Engineer: Which surface does the binder cover? The target is a DUF2344 domain-containing protein from Planctomycetota, possibly a single domain of it, and the binder is a 66-residue miniprotein.

Target: MQPPPSPPSGRFLYRLRFEKTGSARFYSHLDMMRLYERALRRTGFPISLSAGFNPRPRITFLSALPLGVESVDEWVEIELTEAWEAEEFLKRFEGQFPDGLRVKEAAKAVGRVAAVEAEYEAELGSKTVDVAALLSRKEIPVERKTPEGPMRTVDIRPWILRVESAGGILTFAIRITDGGSARPEEVLRELGIPGTRVMRTKTVMAAKK

Starting binder: DVKEVVDYILENGSDEAKELAKKFKPEKGLRALVKLLLNHGMSNDAIVQLFEDHIYEAYKYIEEFQ

Analyst: It covers a helix bearing the target's His29, Leu30 and Met33, the stretch from Arg56 to Ala64, and loops around Pro147 and Asp178. Every structure and binding outcome here is a model's prediction, with nothing measured.

Engineer: I'll name binder residues first, then the target residues they touch. What about aspartate in place of Glu16, which grazes Gly179, and tyrosine in place of Phe65, which rests on Pro147?

Analyst: The variant is predicted to bind worse. It has no reliable pose, so contacts cannot show which change is responsible.

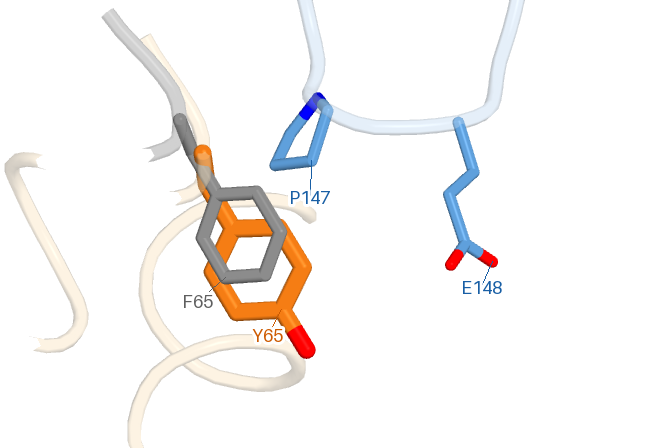
Tyrosine in place of Phe65 near the target's Pro147 and Glu148, with the old side chain gray, the new one orange and target residues blue. These views use one predicted model apiece and draw its polar contacts as dashes; the text counts only contacts that most of the models share.

Engineer: Take glutamate in place of Met42, beside Gly179; leucine in place of Asp45, which contacts Ser63, Ala64 and Arg200; and valine in place of Ile55, against Met33.

Analyst: Predicted binding is weaker, with no dependable pose. Leucine cannot keep Asp45's salt bridge or hydrogen bond, though any of the changes could be responsible.

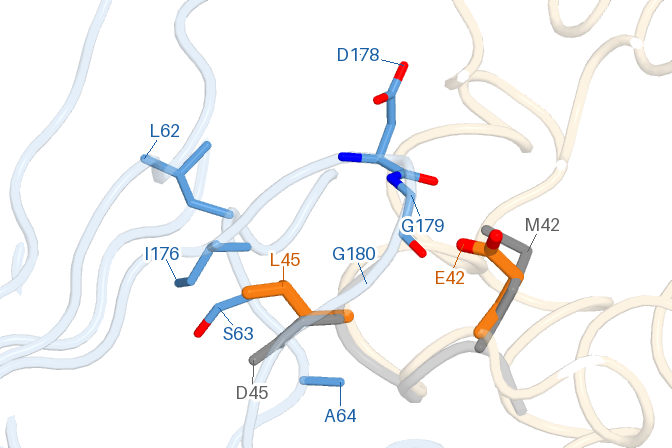
Leucine in place of Asp45 and glutamate in place of Met42, overlaid on the earlier pose near target Ser63, Ala64 and Asp178.

Engineer: And threonine in place of Asp45, isoleucine in place of Val48, and aspartate in place of Glu63? Val48 skims Phe61 and Ala64, while Glu63 hydrogen-bonds to Ser28 and the backbone of His29 and Leu30.

Analyst: This is predicted to bind better and becomes the working design. Thr45 gives up the salt bridge but keeps the hydrogen bond to target Ala64 and meets Ile176. Ile48 lies against target Ser63 and Ala64, and Asp63 adds a hydrogen bond to His29. A closer fit may explain the shared gain.

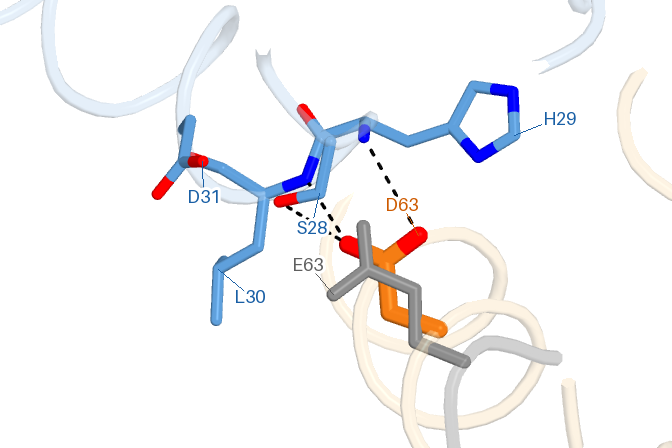
Aspartate in place of Glu63 beside target Ser28, His29 and Leu30.

Engineer: What does aspartate in place of Tyr56 do? The tyrosine lies against Leu30, Met33 and Arg56.

Analyst: It is predicted to be damaging. Asp56 forms a salt bridge with target Arg56 but loses Leu30 and sits near the negative Glu37. In this setting, those costs may outweigh the bridge.

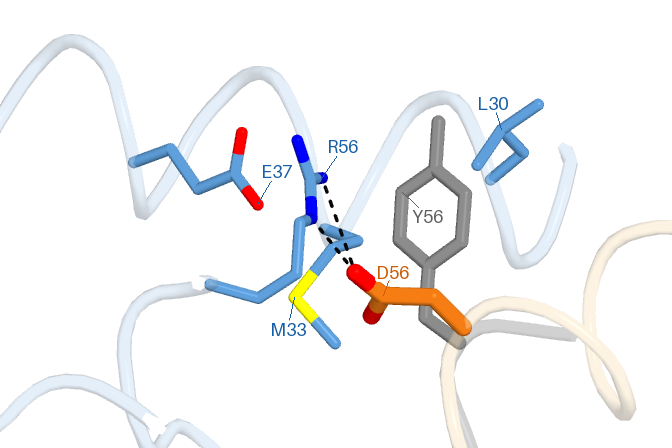
Aspartate in place of Tyr56 among target Leu30, Met33, Glu37 and Arg56.

Engineer: Consider leucine in place of Thr45, which contacts Ser63, Ala64 and Ile176; aspartate in place of Glu57, paired with Arg56; and tryptophan in place of Phe65, on Pro147.

Analyst: Predicted binding is far weaker, and the placement is uncertain. Leu45 again accompanies a loss, perhaps because it cannot hydrogen-bond, but it is not isolated.

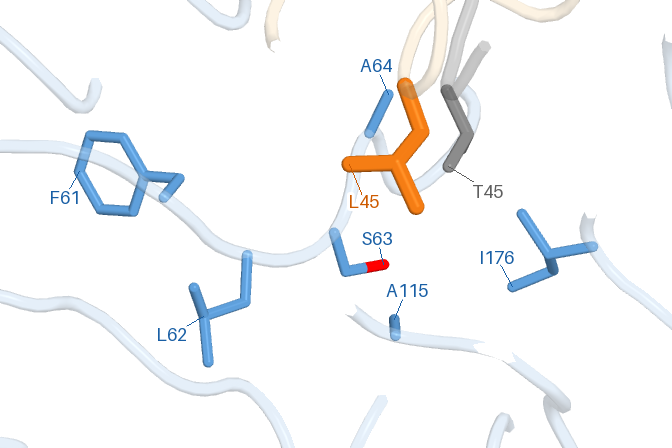
Leucine in place of Thr45 near target Ser63, Ala64 and Ile176.

Engineer: How about leucine in place of Gln49, serine in place of Glu52, and leucine in place of Glu57? Those respectively hydrogen-bond to Ala115's backbone, brush Lys208 and pair with Arg56.

Analyst: They are predicted to be very damaging together. No trustworthy pose emerges; removing two acids near positive target residues is one possible cause.

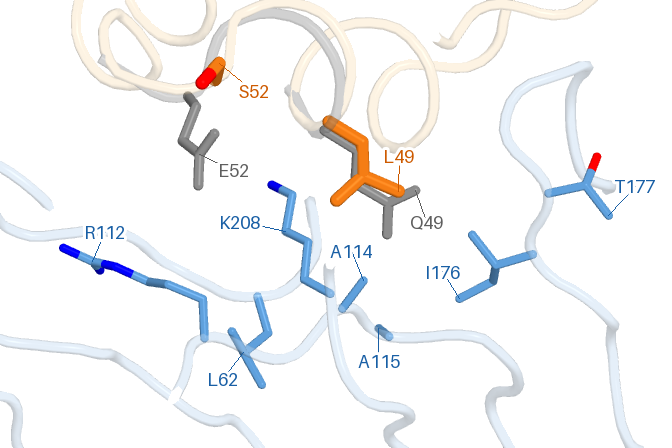
Leucine in place of Gln49 and serine in place of Glu52, overlaid on the earlier pose near target Ala115 and Lys208.

Engineer: What about glutamine in place of Ile55, which now leans on Thr60?

Analyst: That is predicted to be advantageous, and it joins the working design. Gln55 keeps the contact and hydrogen-bonds to the backbone of target Phe61. An exposed strand backbone offers polar partners that isoleucine's side chain cannot use, which probably explains the gain.

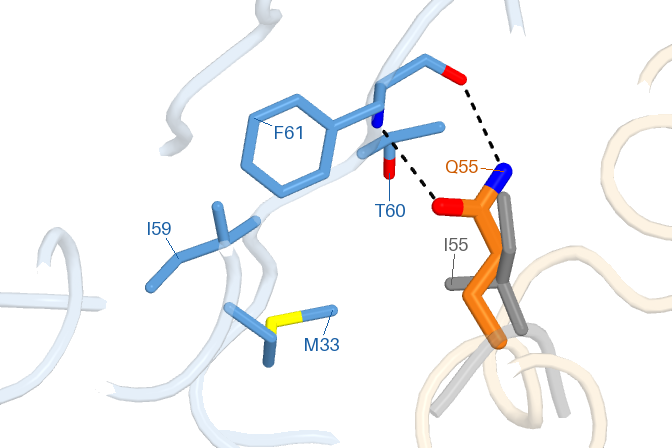
Glutamine in place of Ile55 beside target Thr60 and Phe61.

Engineer: And phenylalanine in place of Tyr59, whose ring sits against His29, Leu30, Met33 and Phe61?

Analyst: The variant is predicted to bind far worse, without a credible pose. Only a hydroxyl is removed, and the listed packing does not explain so large a loss.

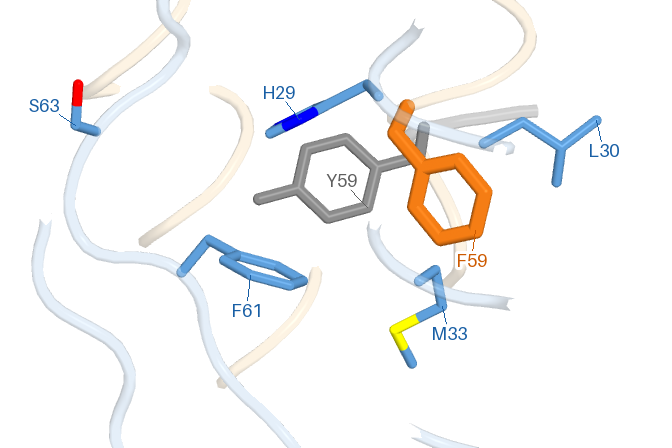
Phenylalanine in place of Tyr59 among target His29, Leu30, Met33 and Phe61.

Engineer: Take valine in place of Lys35, on Pro147; phenylalanine in place of Thr45, by Ser63, Ala64 and Ile176; and serine in place of Ala46, on Asp178.

Analyst: Predicted binding is much weaker, and no pose is convincing. A ring may crowd threonine's site, though the other changes could contribute.

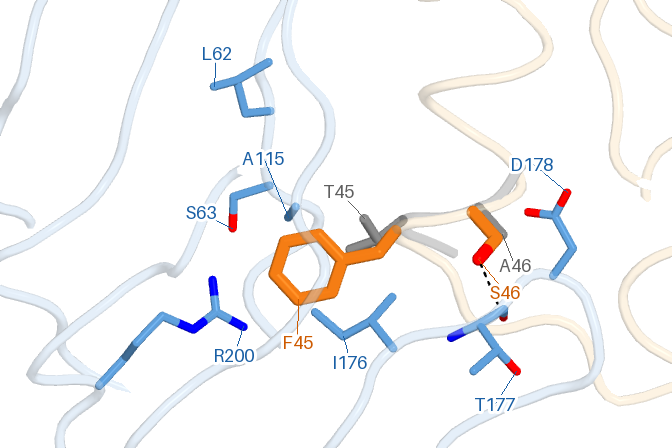
Phenylalanine in place of Thr45 and serine in place of Ala46 near target Ser63, Ile176 and Asp178.

Engineer: What of glutamine in place of Asn12, which grazes Lys209; tryptophan in place of His40, whose backbone hydrogen-bonds to Arg152; and glutamate in place of Tyr56, against Leu30 and Arg56?

Analyst: This is predicted to bind far worse. Without a reliable pose, the cause stays open.

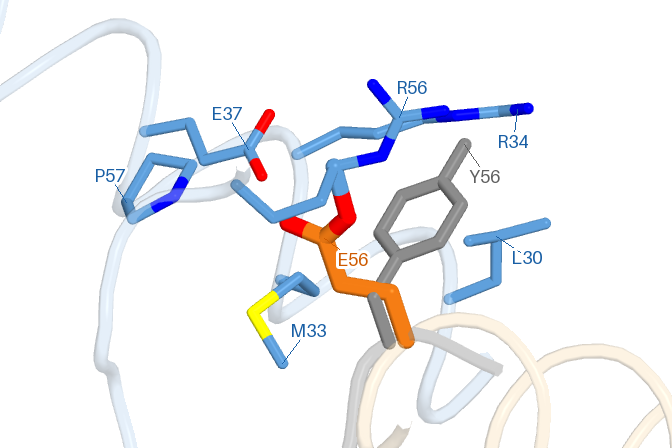
Glutamate in place of Tyr56 near target Leu30, Glu37 and Arg56.

Engineer: Now lysine in place of Tyr8, serine in place of Gln55, phenylalanine in place of Tyr59, and lysine in place of Asp63. Tyr8 brushes Lys208, Gln55 bonds to Phe61's backbone, Tyr59 covers the Met33 patch, and Asp63 bonds to Ser28 and Leu30.

Analyst: The set is predicted to be severely damaging, leaving the placement unresolved. Phe59 alone already does that here, so the other changes cannot be judged.

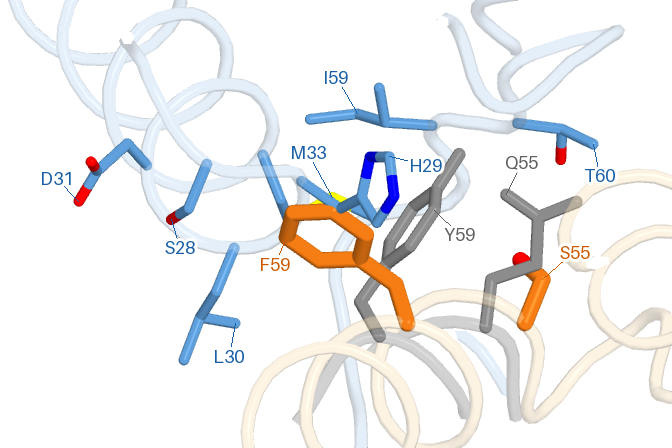
Phenylalanine in place of Tyr59 and serine in place of Gln55, overlaid on the earlier pose near target His29, Met33 and Thr60.

Engineer: And asparagine in place of Met42, on Asp178; arginine in place of Gln49, which contacts Leu62, Ala114, Ala115 and Lys208; and lysine in place of Tyr59?

Analyst: Predicted binding is far weaker, again with no firm pose. Lys59 would bring charge to a largely nonpolar patch, one plausible cause among several.

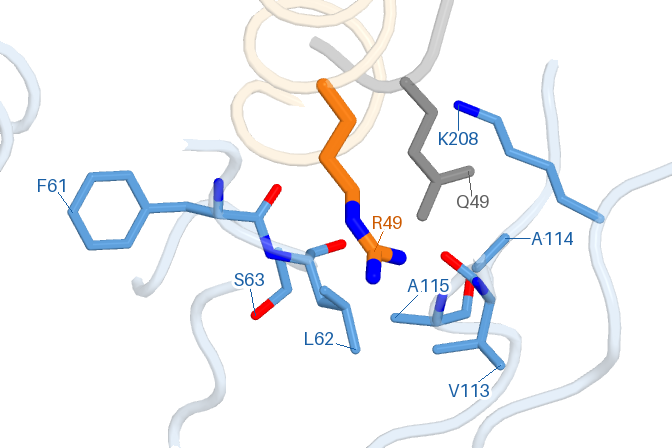
Arginine in place of Gln49, overlaid on the earlier pose near target Leu62, Ala115 and Lys208.

Engineer: Consider histidine in place of Ser14, asparagine in place of Ala17, leucine in place of Ile48, and valine in place of Tyr59. Ser14 hydrogen-bonds to Asp178, Ala17 skims it, and Ile48 touches Phe61, Ser63 and Ala64.

Analyst: They are predicted to be tolerated, with binding about level, so the working design stays. His14 and Asn17 both hydrogen-bond to target Asp178. Leu48 keeps only Ala64, and Val59 loses Phe61. Gains and losses may cancel.

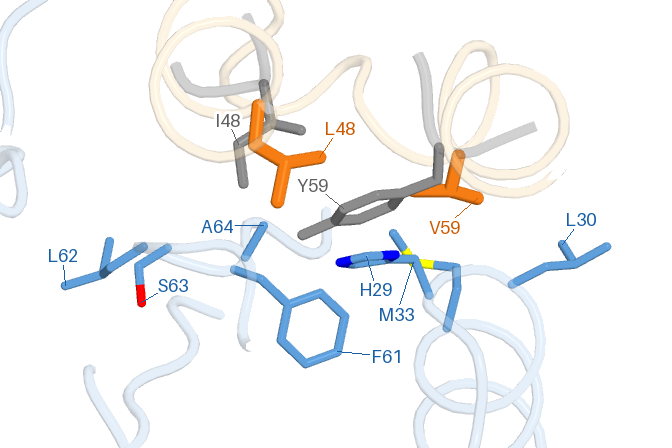
Valine in place of Tyr59 and leucine in place of Ile48 near target Met33, Phe61 and Ala64.

Engineer: What about aspartate in place of Tyr56 together with phenylalanine in place of Tyr59? Tyr56 touches Leu30 and Arg56, and Tyr59 still covers its patch.

Analyst: The pair is predicted to bind better and enters the working design. Asp56 forms a salt bridge with target Arg56, while Phe59 keeps tyrosine's packing partners. Each is predicted to be damaging alone, although Asp56's solo variant lacks Gln55. Their effects apparently depend on their neighbors, in a way the contacts do not explain.

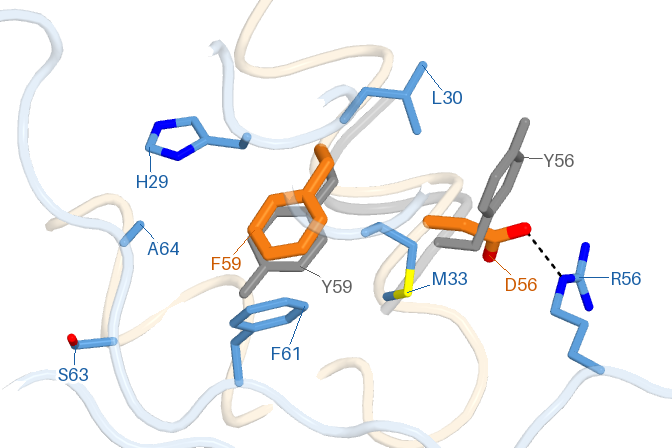
Phenylalanine in place of Tyr59 and aspartate in place of Tyr56 near target Met33, Arg56 and Phe61.

Engineer: And lysine in place of Asn12, at the fringe by Lys209, with isoleucine in place of Leu38, on Pro147?

Analyst: Predicted binding is essentially unchanged, and neither is kept. Both retain the old contacts, suggesting some latitude at these positions.

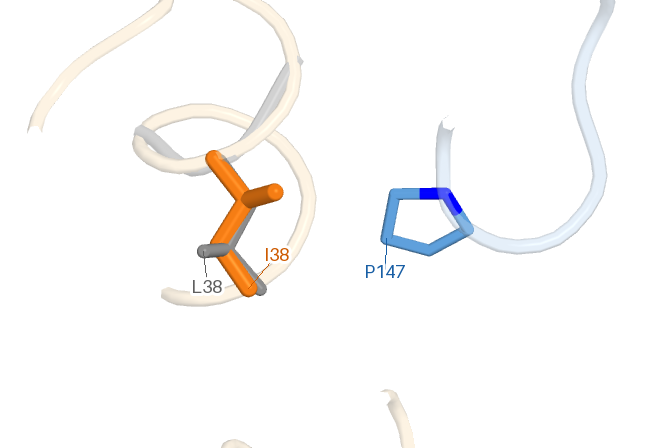
Isoleucine in place of Leu38 beside target Pro147.

Engineer: Take isoleucine in place of Glu16, leucine in place of Met42, asparagine in place of Gln49, and phenylalanine in place of His54. Glu16 grazes Gly179, Met42 touches Asp178, Gln49 bonds to Leu62, Ala115 and Lys208, and His54 bonds to Arg56.

Analyst: Predicted binding is stronger, so all are carried forward. Phe54 lies against target Arg56, where a ring could favor the positive charge. Ile16 makes no lasting contact, and Leu42 and Asn49 only brush the target. With hydrogen bonds lost, the contacts explain the gain poorly.

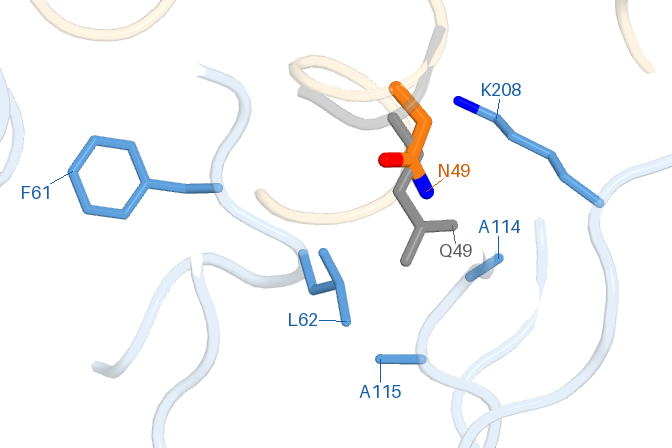
Asparagine in place of Gln49 near target Leu62, Ala115 and Lys208.

Engineer: What about alanine in place of Leu20, glycine in place of Ala32, and glutamate in place of Leu36? None steadily touches the target.

Analyst: Together they are predicted to be advantageous, and the working design takes them. They remain off the interface, but binder Ser14 now hydrogen-bonds to target Asp178, and binder Leu42 and Ser43 engage Gly179. A small shift in the binder's fold may be responsible.

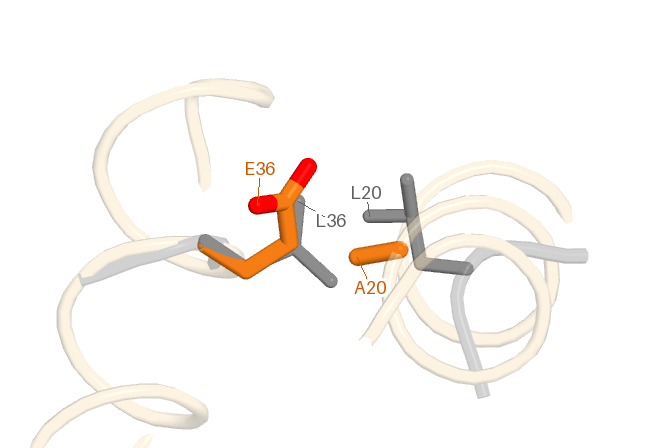
Alanine in place of Leu20 and glutamate in place of Leu36, with no target residue close enough to draw.

Engineer: And aspartate in place of Thr45, which touches Ser63 and Ile176 and bonds to Ala64's backbone?

Analyst: That reversal is predicted to bind worse. Asp45 keeps those contacts and adds a hydrogen bond to target Ser63, but the binder's Ser14, Leu42 and Ser43 lose the contacts just gained. Placing a charge beside target Ile176 without regaining the Arg200 salt bridge may be costly.

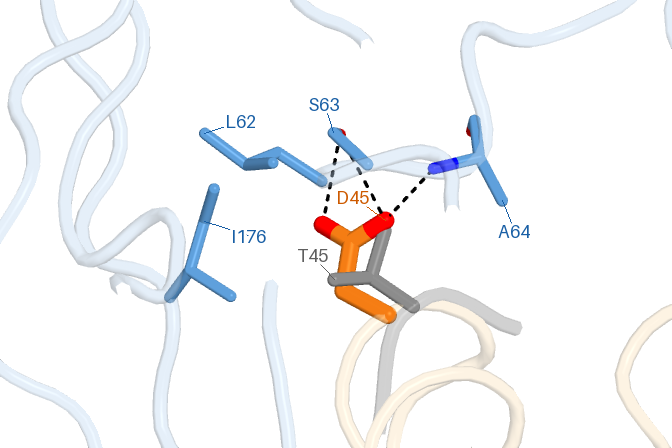
Aspartate in place of Thr45 near target Ser63, Ala64 and Ile176.

Engineer: Which design comes out best overall?

Analyst: The working design that includes Ala20, Gly32 and Glu36 and retains Thr45. It is predicted to bind far better than the start, with a confidently modelled interface.

Final binder: DVKEVVDYILENGSDIAKEAAKKFKPEKGLRGLVKELLNHGLSNTAIINLFEDFQDEAFKYIDEFQ

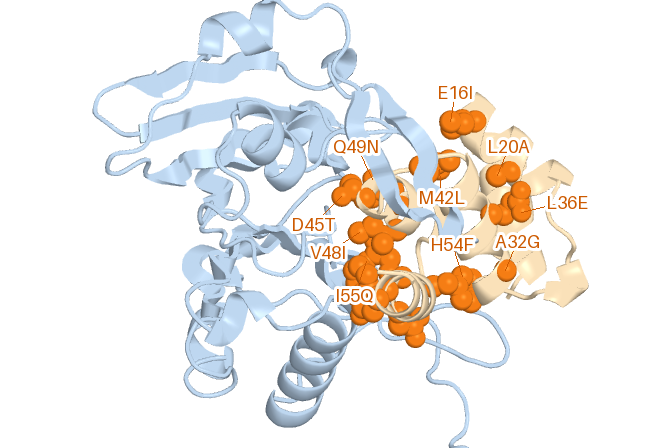
The final complex, with the target pale blue, the binder pale orange and side chains that differ from the start as orange spheres.

Engineer: So what does this target want from a binder?

Analyst: The predictions favor small, neutral hydrogen-bonding threonine at binder position 45, facing target Ala64, and glutamine at 55, reaching Phe61's backbone. Single changes support both. With less direct support, they favor nonpolar Ile48 by target Ser63, acidic Asp63 by Ser28 and His29, and nonpolar Leu38 and Phe65 on Pro147. Binder Phe59 covers the target's Met33 patch, while binder Phe54, Asp56 and Glu57 surround target Arg56 with a ring and acids.

The predictions argue against aspartate at binder position 45 and against introducing Asp56 or Phe59 separately. Bulky residues at 45 and lysine at 59 also look unfavorable, though they appear only alongside other changes.